# An antibody Fv against a DUF6916 family protein

A proline, set in a loop between glutamate and aspartate residues, marked this site on a DUF6916 family protein from Tistrella mobilis. Beside it lay strands bearing hydrophobic side chains and further glutamates. All structures and binding outcomes described here were computed rather than measured.

Target sequence: MQPDTRTFAIPSASDFESALGTTFVVPGETPDAPIEILTLRRVERRKPSPPAFAEHFSLILRGSRTDVSIDPQMVLLEHETLGVLHLFMSPFGLTPEGLVRYQIVFA

Starting Fv: VH: QVQLQESGPGLVKPSQTLSLTCSFSGFSSSSSYYGLGWIRQPSGKGLEWLAHIRLSGTTYYNPSLKSRLTISKDTSKNQVSLKITSVTAADTAVYFCARGAGLPFYFADWGQGTLVTVSS VL: DIQMTQSTSSLSASVGDRVTITCRASQDIGLGVSWYQQKPGKAVKLLIYYLDRLRSGVPSRFSGSGSGTDYTLTISSLQQEDFATYFCLQHLRPRPTFGQGTKLEIK

Predicted structure:
């Protein structure tokens, strides 16, 4: 099992706020079908604790499927302008329609 | 199963416009995830990406060729077309259509290619 | 734009050899690399995408690896059908670029 420690420049909270309402795709095992197509619903900023740290924020993403829940794990996320990201994502609830809500937390 | 077939003129005279068509099947035509791209290969040379169109309509062009390229789709016919204006002998190549996947895209399935020769 | 360089244009090998084909990117491209096989008279074939994901139907003797600017395609035990030209592609951002290709020939 390979740990994946490669990180590109991680987008800022501001970058994600500019991407609200846009699509992030979790690729599947083949190029033919993604596992999920997520919509970025919210960027939640939190006040850093003293001494001041870099930005503390979370992404709230909504799934598009009622038959899939992605377990907590590192996922590839494809985005048209933000590129390919590899981030830890976990489910944390359902919408009334049965779509999974996901969270990605940044420090 | 994905199928891609290129159609082109075979021979084009210098200064004319080269028109290519790709007919496709075996994947959804309505998703922003998928698209079709054009790649060319002169004899004995490498692959050069030319253009890509998302089936949602967004277009991308190789910046070195952008002023000469137009990519378009006709989803009712499951076709994507490429036009290259003002051709020269440097445009002689095999032209491939390929299905793009991912955001940003890579090329999951390719046609067999069609040879276009630019000659007087 | 991101450039991809395959400095070795041809490589000779024998059936059974372990072969590596290298590609250098002009900047860190992380997971945004794919590898293609081209044989005369045949459609180009995707082998590997997102650095190390093997396309369904591609033999397990093919593998991809790399980090930063240096990327490799490895064939662990070369077979007769593997003699072909191999291309890398960066797809970290739209406007993908190919390497020049490496032709693998019979020694």

Numbering is sequential along each chain. Binder residues are prefixed VH or VL; unprefixed residues, such as that proline, Pro31, belong to the target. Each step modified the incumbent, the best design up to that point.

## Step 1: VH Y33L and VH Y106T

With VH Y33L and VH Y106T, predicted affinity fell sharply. VH Tyr33, in CDR-H1, had rested against Val25, and VH Tyr106, in CDR-H3, against Pro31. The variant could not be placed reliably on the target. Both changes removed a broad aromatic face from a nonpolar contact, and either could have been responsible.

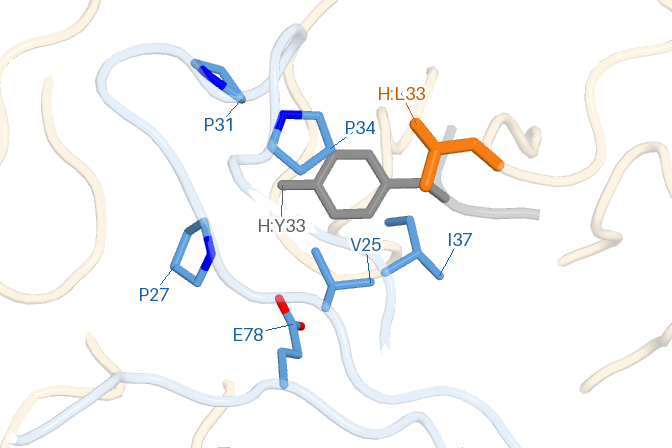
VH Y33L near Val25, Pro34 and Ile37, with the old side chain in gray, the new one in orange and target residues in blue. Throughout, dashed lines are the polar contacts of just the one model drawn; the text counts only contacts that most of the models share.

## Step 2: VL D28G and VL L31I

VL D28G and VL L31I, both in CDR-L1, left predicted binding below the incumbent's. VL Asp28 had touched Phe8, while VL Leu31 had lain against Arg6, Leu76 and His86. No dependable binding geometry emerged. Glycine removes a side chain and isoleucine branches closer to the backbone, so either may have loosened the fit.

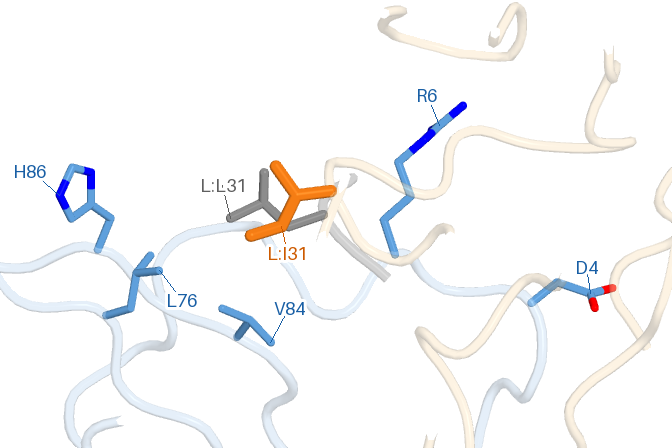
VL L31I near Arg6, Leu76 and His86.

## Step 3: VH R99N and VL Y49D

Under VH R99N and VL Y49D, the modelled interface became weaker, and its arrangement uncertain. VH Arg99, in CDR-H3, had formed a salt bridge with Asp32 and a hydrogen bond to the Pro31 backbone. Framework residue VL Tyr49 had covered Thr30 and Pro31 and hydrogen-bonded to the Glu29 backbone. Removing a positive charge while adding a negative one probably suited this acidic loop poorly.

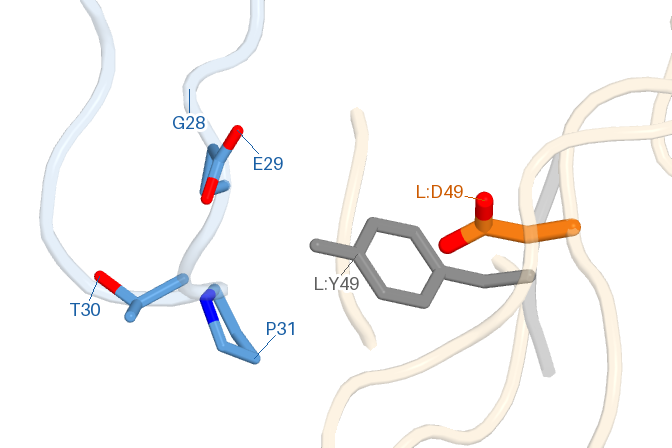
VL Y49D beside Glu29, Thr30 and Pro31.

## Step 4: VH Y60N and VL Y50E

The pairing of VH Y60N with VL Y50E strongly disfavored binding in the prediction. VH Tyr60, in CDR-H2, had hydrogen-bonded to Glu80. VL Tyr50, in CDR-L2, had nestled among Pro27, Leu76 and Val84 and hydrogen-bonded to Glu78. The variant found no convincing position. A glutamate facing hydrophobic residues and another carboxylate was a plausible cause, although the changes were not separated.

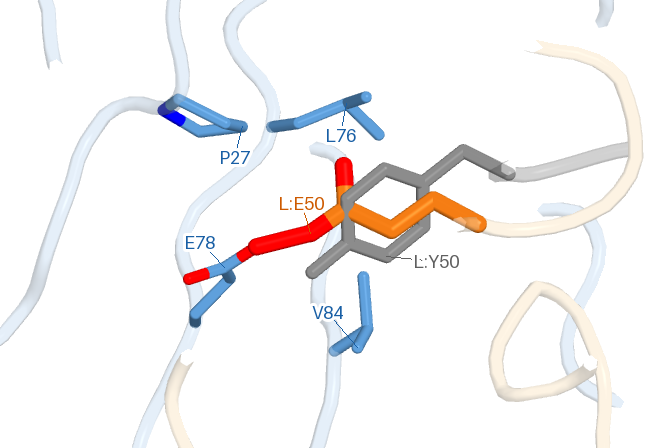
VL Y50E among Pro27, Leu76, Glu78 and Val84.

## Step 5: VH Y60I and VH Y106W

The binder bearing VH Y60I and VH Y106W was expected to hold the target about as well as the incumbent, which was retained. VH Trp106 preserved the aromatic contact with Pro31, whereas VH Ile60 no longer engaged Glu80. The salt bridge from VH Arg54 to Glu80 also disappeared, and VL Leu92 gained a backbone hydrogen bond with Val84. Those polar bonds to Glu80 thus appeared dispensable, or were compensated.

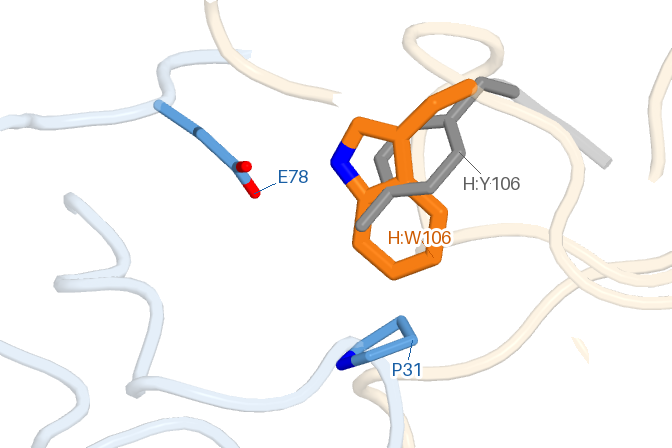
VH Y106W with Pro31 and Glu78.

## Step 6: VH L103F

When the binder carried VH L103F, its computed affinity fell. VH Leu103, in CDR-H3, had fitted against Val25, Glu78, His79 and Glu80, its backbone hydrogen-bonding to Glu78 and His79. With phenylalanine, the complex could not be modelled with confidence. The rigid ring may have been too bulky for a spot where the backbone approached the target so closely.

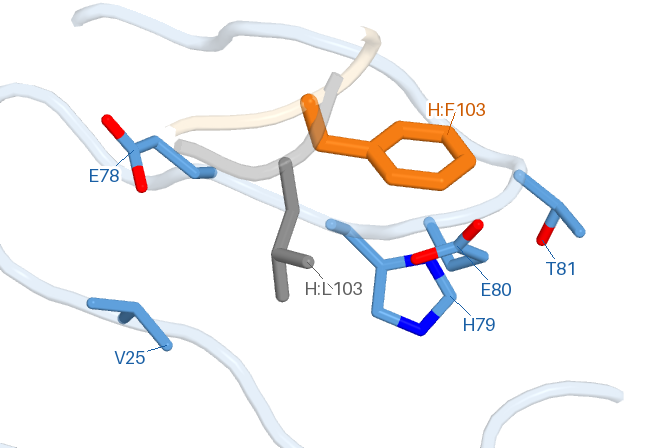
VH L103F, laid onto the earlier design's pose, near Val25, Glu78, His79 and Glu80.

## Step 7: VH Y106R and VH A108S

VH Y106R and VH A108S in CDR-H3 brought predicted binding down. VH Ser108 touched Pro31 as alanine had, but VH Arg106 exchanged the proline contact for a salt bridge with Glu78. VH Leu103 lost its hydrogen bonds to Glu78 and His79. The new charge pair apparently did not repay the lost ring contact and backbone bonding.

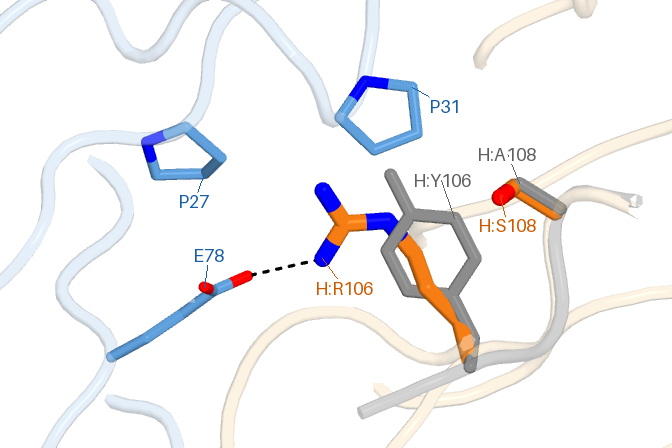
VH Y106R and VH A108S near Pro27, Pro31 and Glu78, with the old binder laid onto the new pose.

## Step 8: VH S30R and VH R54G

Under VH S30R and VH R54G, the modelled interface became stronger, and this variant became the incumbent. In CDR-H1, where VH Ser30 had made no consistent contact, arginine met Ala33 and formed a backbone hydrogen bond with it. In CDR-H2, VH Gly54 gave up the salt bridge to Glu80.

VH Tyr34 also moved from Asp32 onto Val25 and Pro34, hydrogen-bonding to Glu78. This reseating of CDR-H1 may have explained the gain, which could not be assigned to either change alone.

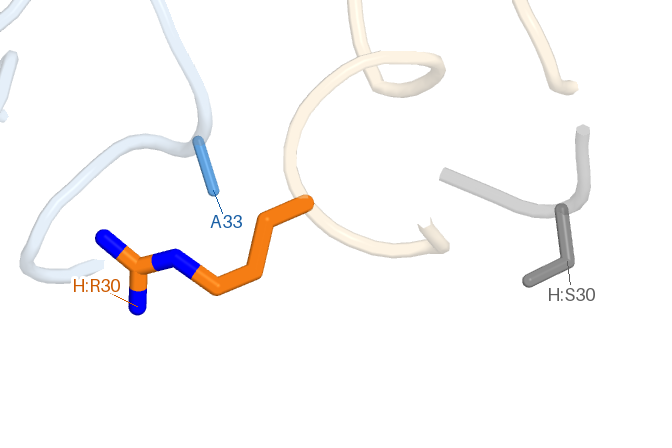
VH S30R beside Ala33, with the old binder laid onto the new pose.

## Step 9: VH Y33R

VH Y33R heavily disfavored predicted binding. In the incumbent, VH Tyr33 spanned Val25, Pro34 and Ile37; arginine merely grazed Thr23, Val25 and Ile37. Neighboring VH Tyr34 lost Val25 and Pro34, and VH Arg30 no longer lay against Ala33. A flexible, charged side chain seemed a poor substitute for a ring on this hydrophobic patch.

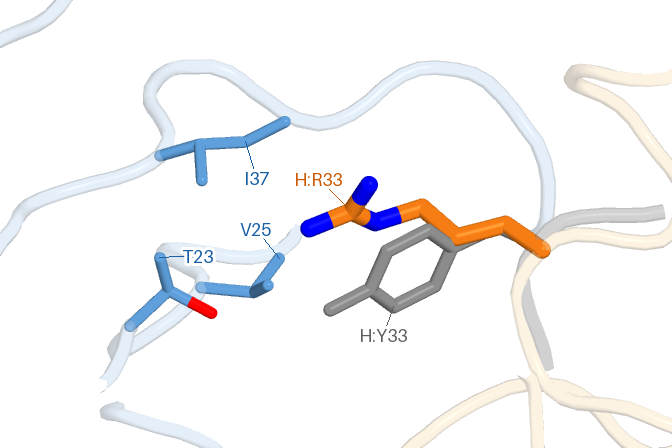
VH Y33R near Thr23, Val25 and Ile37, with the old binder laid onto the new pose.

## Step 10: VH P104A

The binder bearing VH P104A was predicted to hold the target less well than the incumbent. VH Pro104, in CDR-H3, had rested on Gly83, whereas alanine touched Glu78. VH Leu103 recovered contacts with Val25 and Glu78, but VH Arg30 and VH Tyr34 lost the packing gained in step 8. Proline's rigidity may have kept CDR-H3 in a shape that left room for CDR-H1.

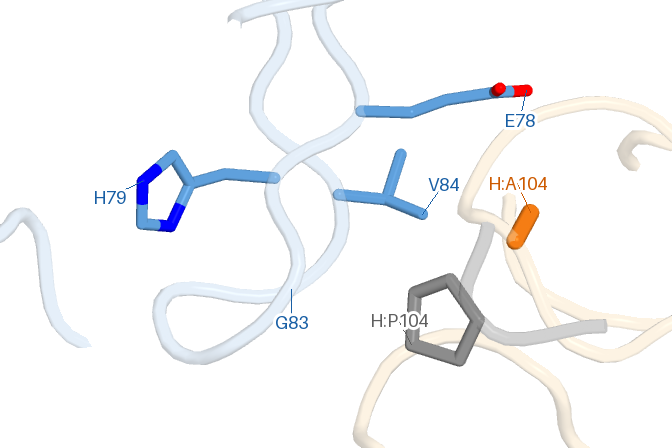
VH P104A near Glu78 and Gly83.

## Step 11: VH P104A and VL L92I

With VH P104A and VL L92I together, expected affinity dropped. In CDR-L3, VL Ile92 reproduced leucine's contacts with Phe8 and Val84, including the backbone hydrogen bond. VH Ala104 again met Glu78, with the same CDR-H1 losses, despite new hydrogen bonds from VH Ser56 and VH Tyr60 to Glu80. The resemblance to step 10 implicated the missing proline.

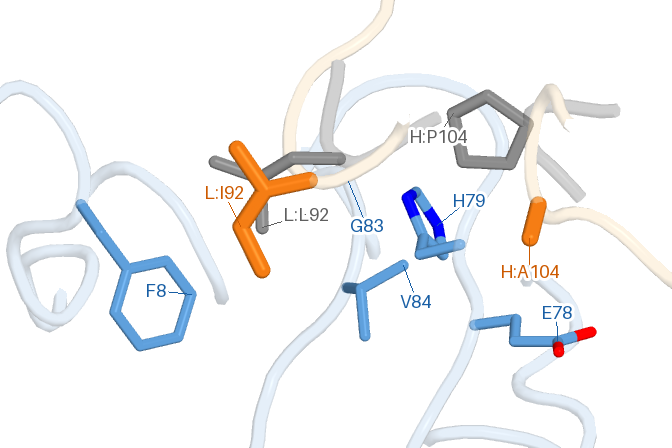
VL L92I and VH P104A with Phe8, Glu78, Gly83 and Val84.

## Step 12: VL Y49N

VL Y49N put computed binding far below the incumbent's, and no trustworthy complex was obtained. Asparagine can form hydrogen bonds, but it was probably too short and polar to cover Pro31 and reach the Glu29 backbone as tyrosine had. Unlike step 3, this step isolated the position and added no charge, pointing to the tyrosine itself as important.

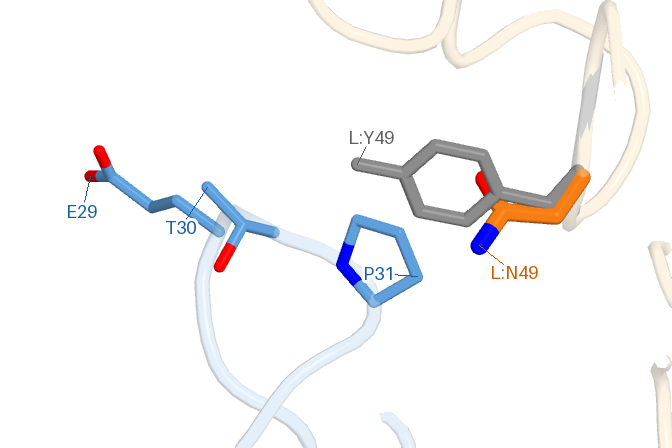
VL Y49N, laid onto the earlier design's pose, beside Glu29, Thr30 and Pro31.

## Step 13: VH Y33R and VH G54R

Under VH Y33R and VH G54R, the predicted interface became much weaker. The restored VH Arg54 found no lasting partner. VH Arg33 kept Val25, hydrogen-bonded to the Pro31 backbone and formed a salt bridge with Glu78, but left Pro34 and Ile37. VH Tyr34 returned to Asp32. Even well-paired polar groups seemed unable to replace aromatic coverage of the patch.

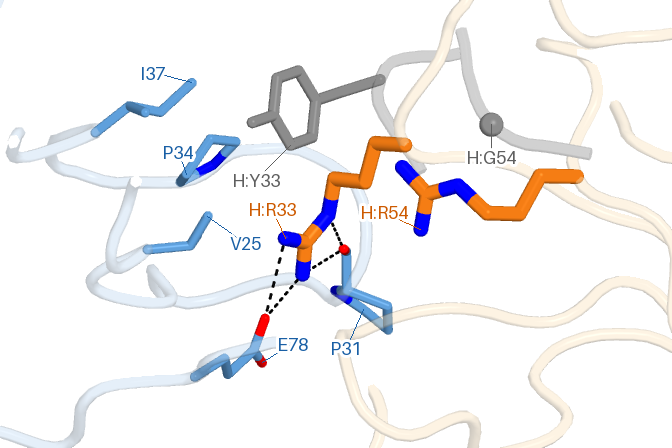
VH Y33R and VH G54R, shown with Val25, Pro31, Pro34, Ile37 and Glu78.

## Step 14: VH Y33I and VL L92K

Combining VH Y33I with VL L92K disfavored binding in the model. VH Ile33 retained Ile37 but not Val25 or Pro34, and VL Lys92 abandoned Phe8 and Val84. VH Arg30 shifted onto Pro34, near the similarly charged Arg65. Both changes reduced hydrophobic contact, so their shares of the loss remained unresolved.

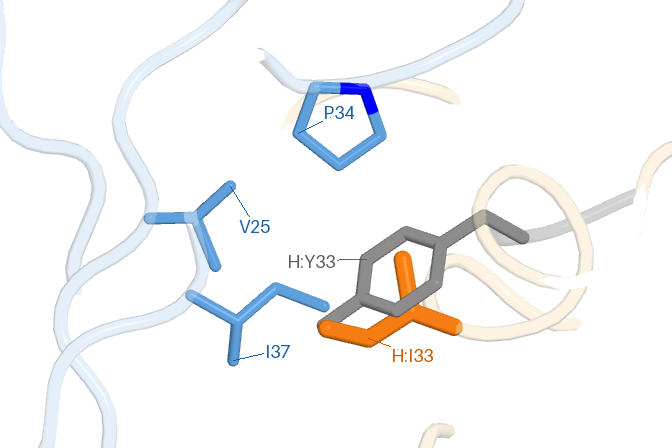
VH Y33I near Val25, Pro34 and Ile37.

## Step 15: VL G32A

The binder bearing VL G32A was predicted to grip the target better than the incumbent, and replaced it. VL Gly32, in CDR-L1, had made no persistent contact, whereas alanine's methyl group met Val84. Other contacts were essentially undisturbed, suggesting that it filled a small nonpolar gap; it may also have stiffened the loop.

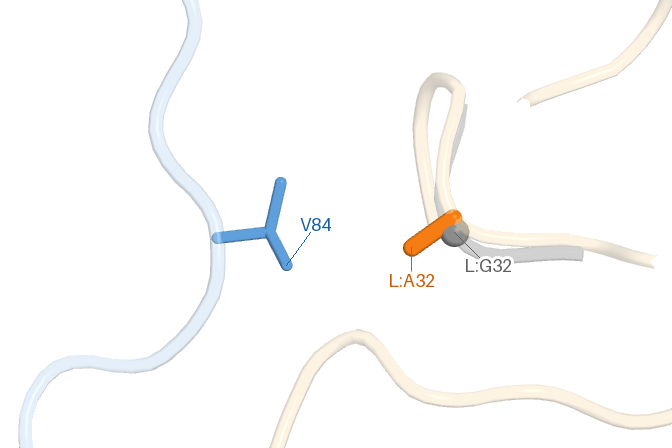
VL G32A beside Val84.

## Step 16: VL Y50S

Once the binder carried VL Y50S, predicted affinity fell steeply, and the binding mode became unclear. Serine kept a hydroxyl but lacked the ring that had covered Pro27, Leu76 and Val84, and presumably the reach to Glu78. Together with step 4, this suggested that the position needed both bulk and a well-placed hydrogen-bond donor.

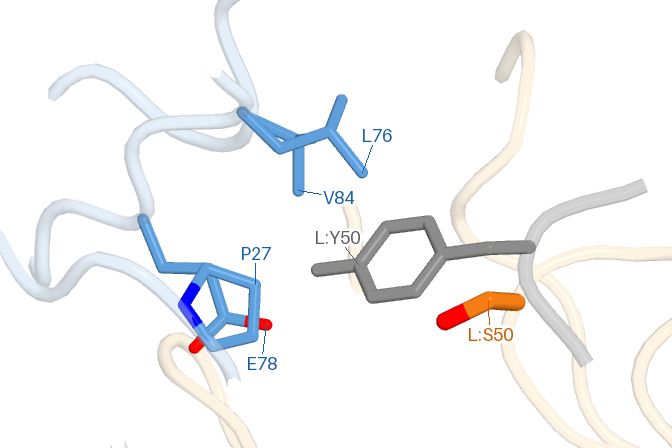
VL Y50S among Pro27, Leu76, Glu78 and Val84.

## Step 17: VH Y33R

VH Y33R, now in the background containing VL Ala32, sent modelled binding far down. Arginine only brushed Val25, Pro34 and Ile37, where tyrosine had sat closely, and VH Tyr34 lost Pro34 and its hydrogen bond to Glu78. The added contact at Val84 evidently did not relieve the dependence on VH Tyr33.

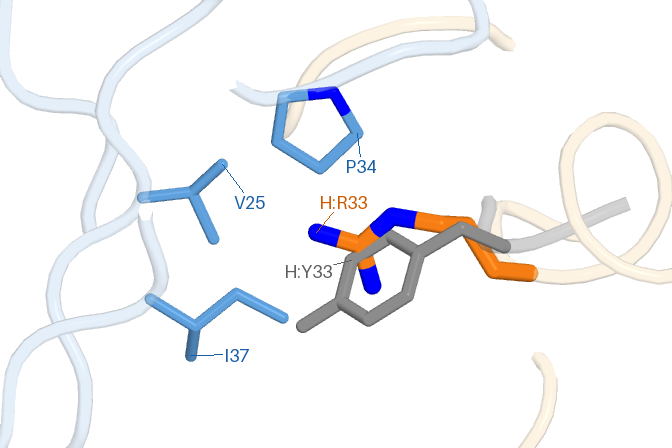
VH Y33R with Val25, Pro34 and Ile37.

## Step 18: VH L103Y

Under VH L103Y, the computed interface became markedly weaker. Leucine had lain against His79 and Glu80; tyrosine met Glu80 and Gly83 and formed a backbone hydrogen bond with Val84. The binder shifted on the target, pulling VH Tyr33 from Ile37 and VH Tyr34 from Pro34. As with phenylalanine, the ring appeared too large for the existing fit.

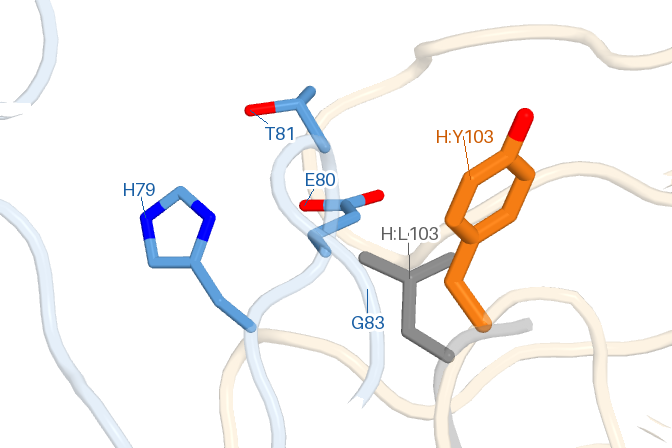
VH L103Y near His79, Glu80 and Gly83, with the old binder laid onto the new pose.

## The final design and what the target wants

The best design came from step 15 and carried VH S30R, VH R54G and VL G32A. It was predicted to bind far better than the starting Fv, with a confidently modelled interface.

Final Fv: VH: QVQLQESGPGLVKPSQTLSLTCSFSGFSSRSSYYGLGWIRQPSGKGLEWLAHIGLSGTTYYNPSLKSRLTISKDTSKNQVSLKITSVTAADTAVYFCARGAGLPFYFADWGQGTLVTVSS VL: DIQMTQSTSSLSASVGDRVTITCRASQDIGLAVSWYQQKPGKAVKLLIYYLDRLRSGVPSRFSGSGSGTDYTLTISSLQQEDFATYFCLQHLRPRPTFGQGTKLEIK

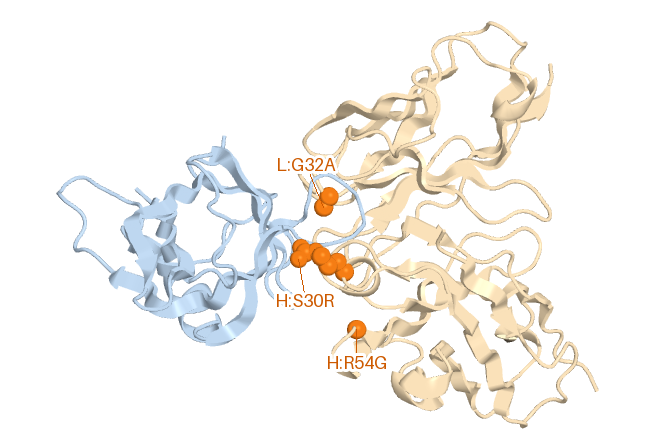
The final complex, with the target in pale blue, the binder in pale orange and side chains that differ from the start as orange spheres.

The predictions favored aromatic rings over the target's nonpolar surfaces: VH Tyr33 and VH Tyr34 around Val25 and Pro34, VL Tyr50 across Pro27, Leu76 and Val84, and VL Tyr49 on Pro31. At VH 106, also on Pro31, tyrosine or tryptophan appeared acceptable. Glu78 was well served by tyrosine hydroxyls, and Asp32 by VH Arg99, although that arginine was never changed alone.

Elsewhere they favored compact nonpolar residues: leucine at VH 103, proline at VH 104, alanine at VL 32, and leucine or possibly isoleucine at VL 92. VH Arg30 and VH Gly54 were supported as a pair. They argued against rings at VH 103, small polar or acidic residues at VL 49 and VL 50, and trading aromatic packing for salt bridges, however acidic the site.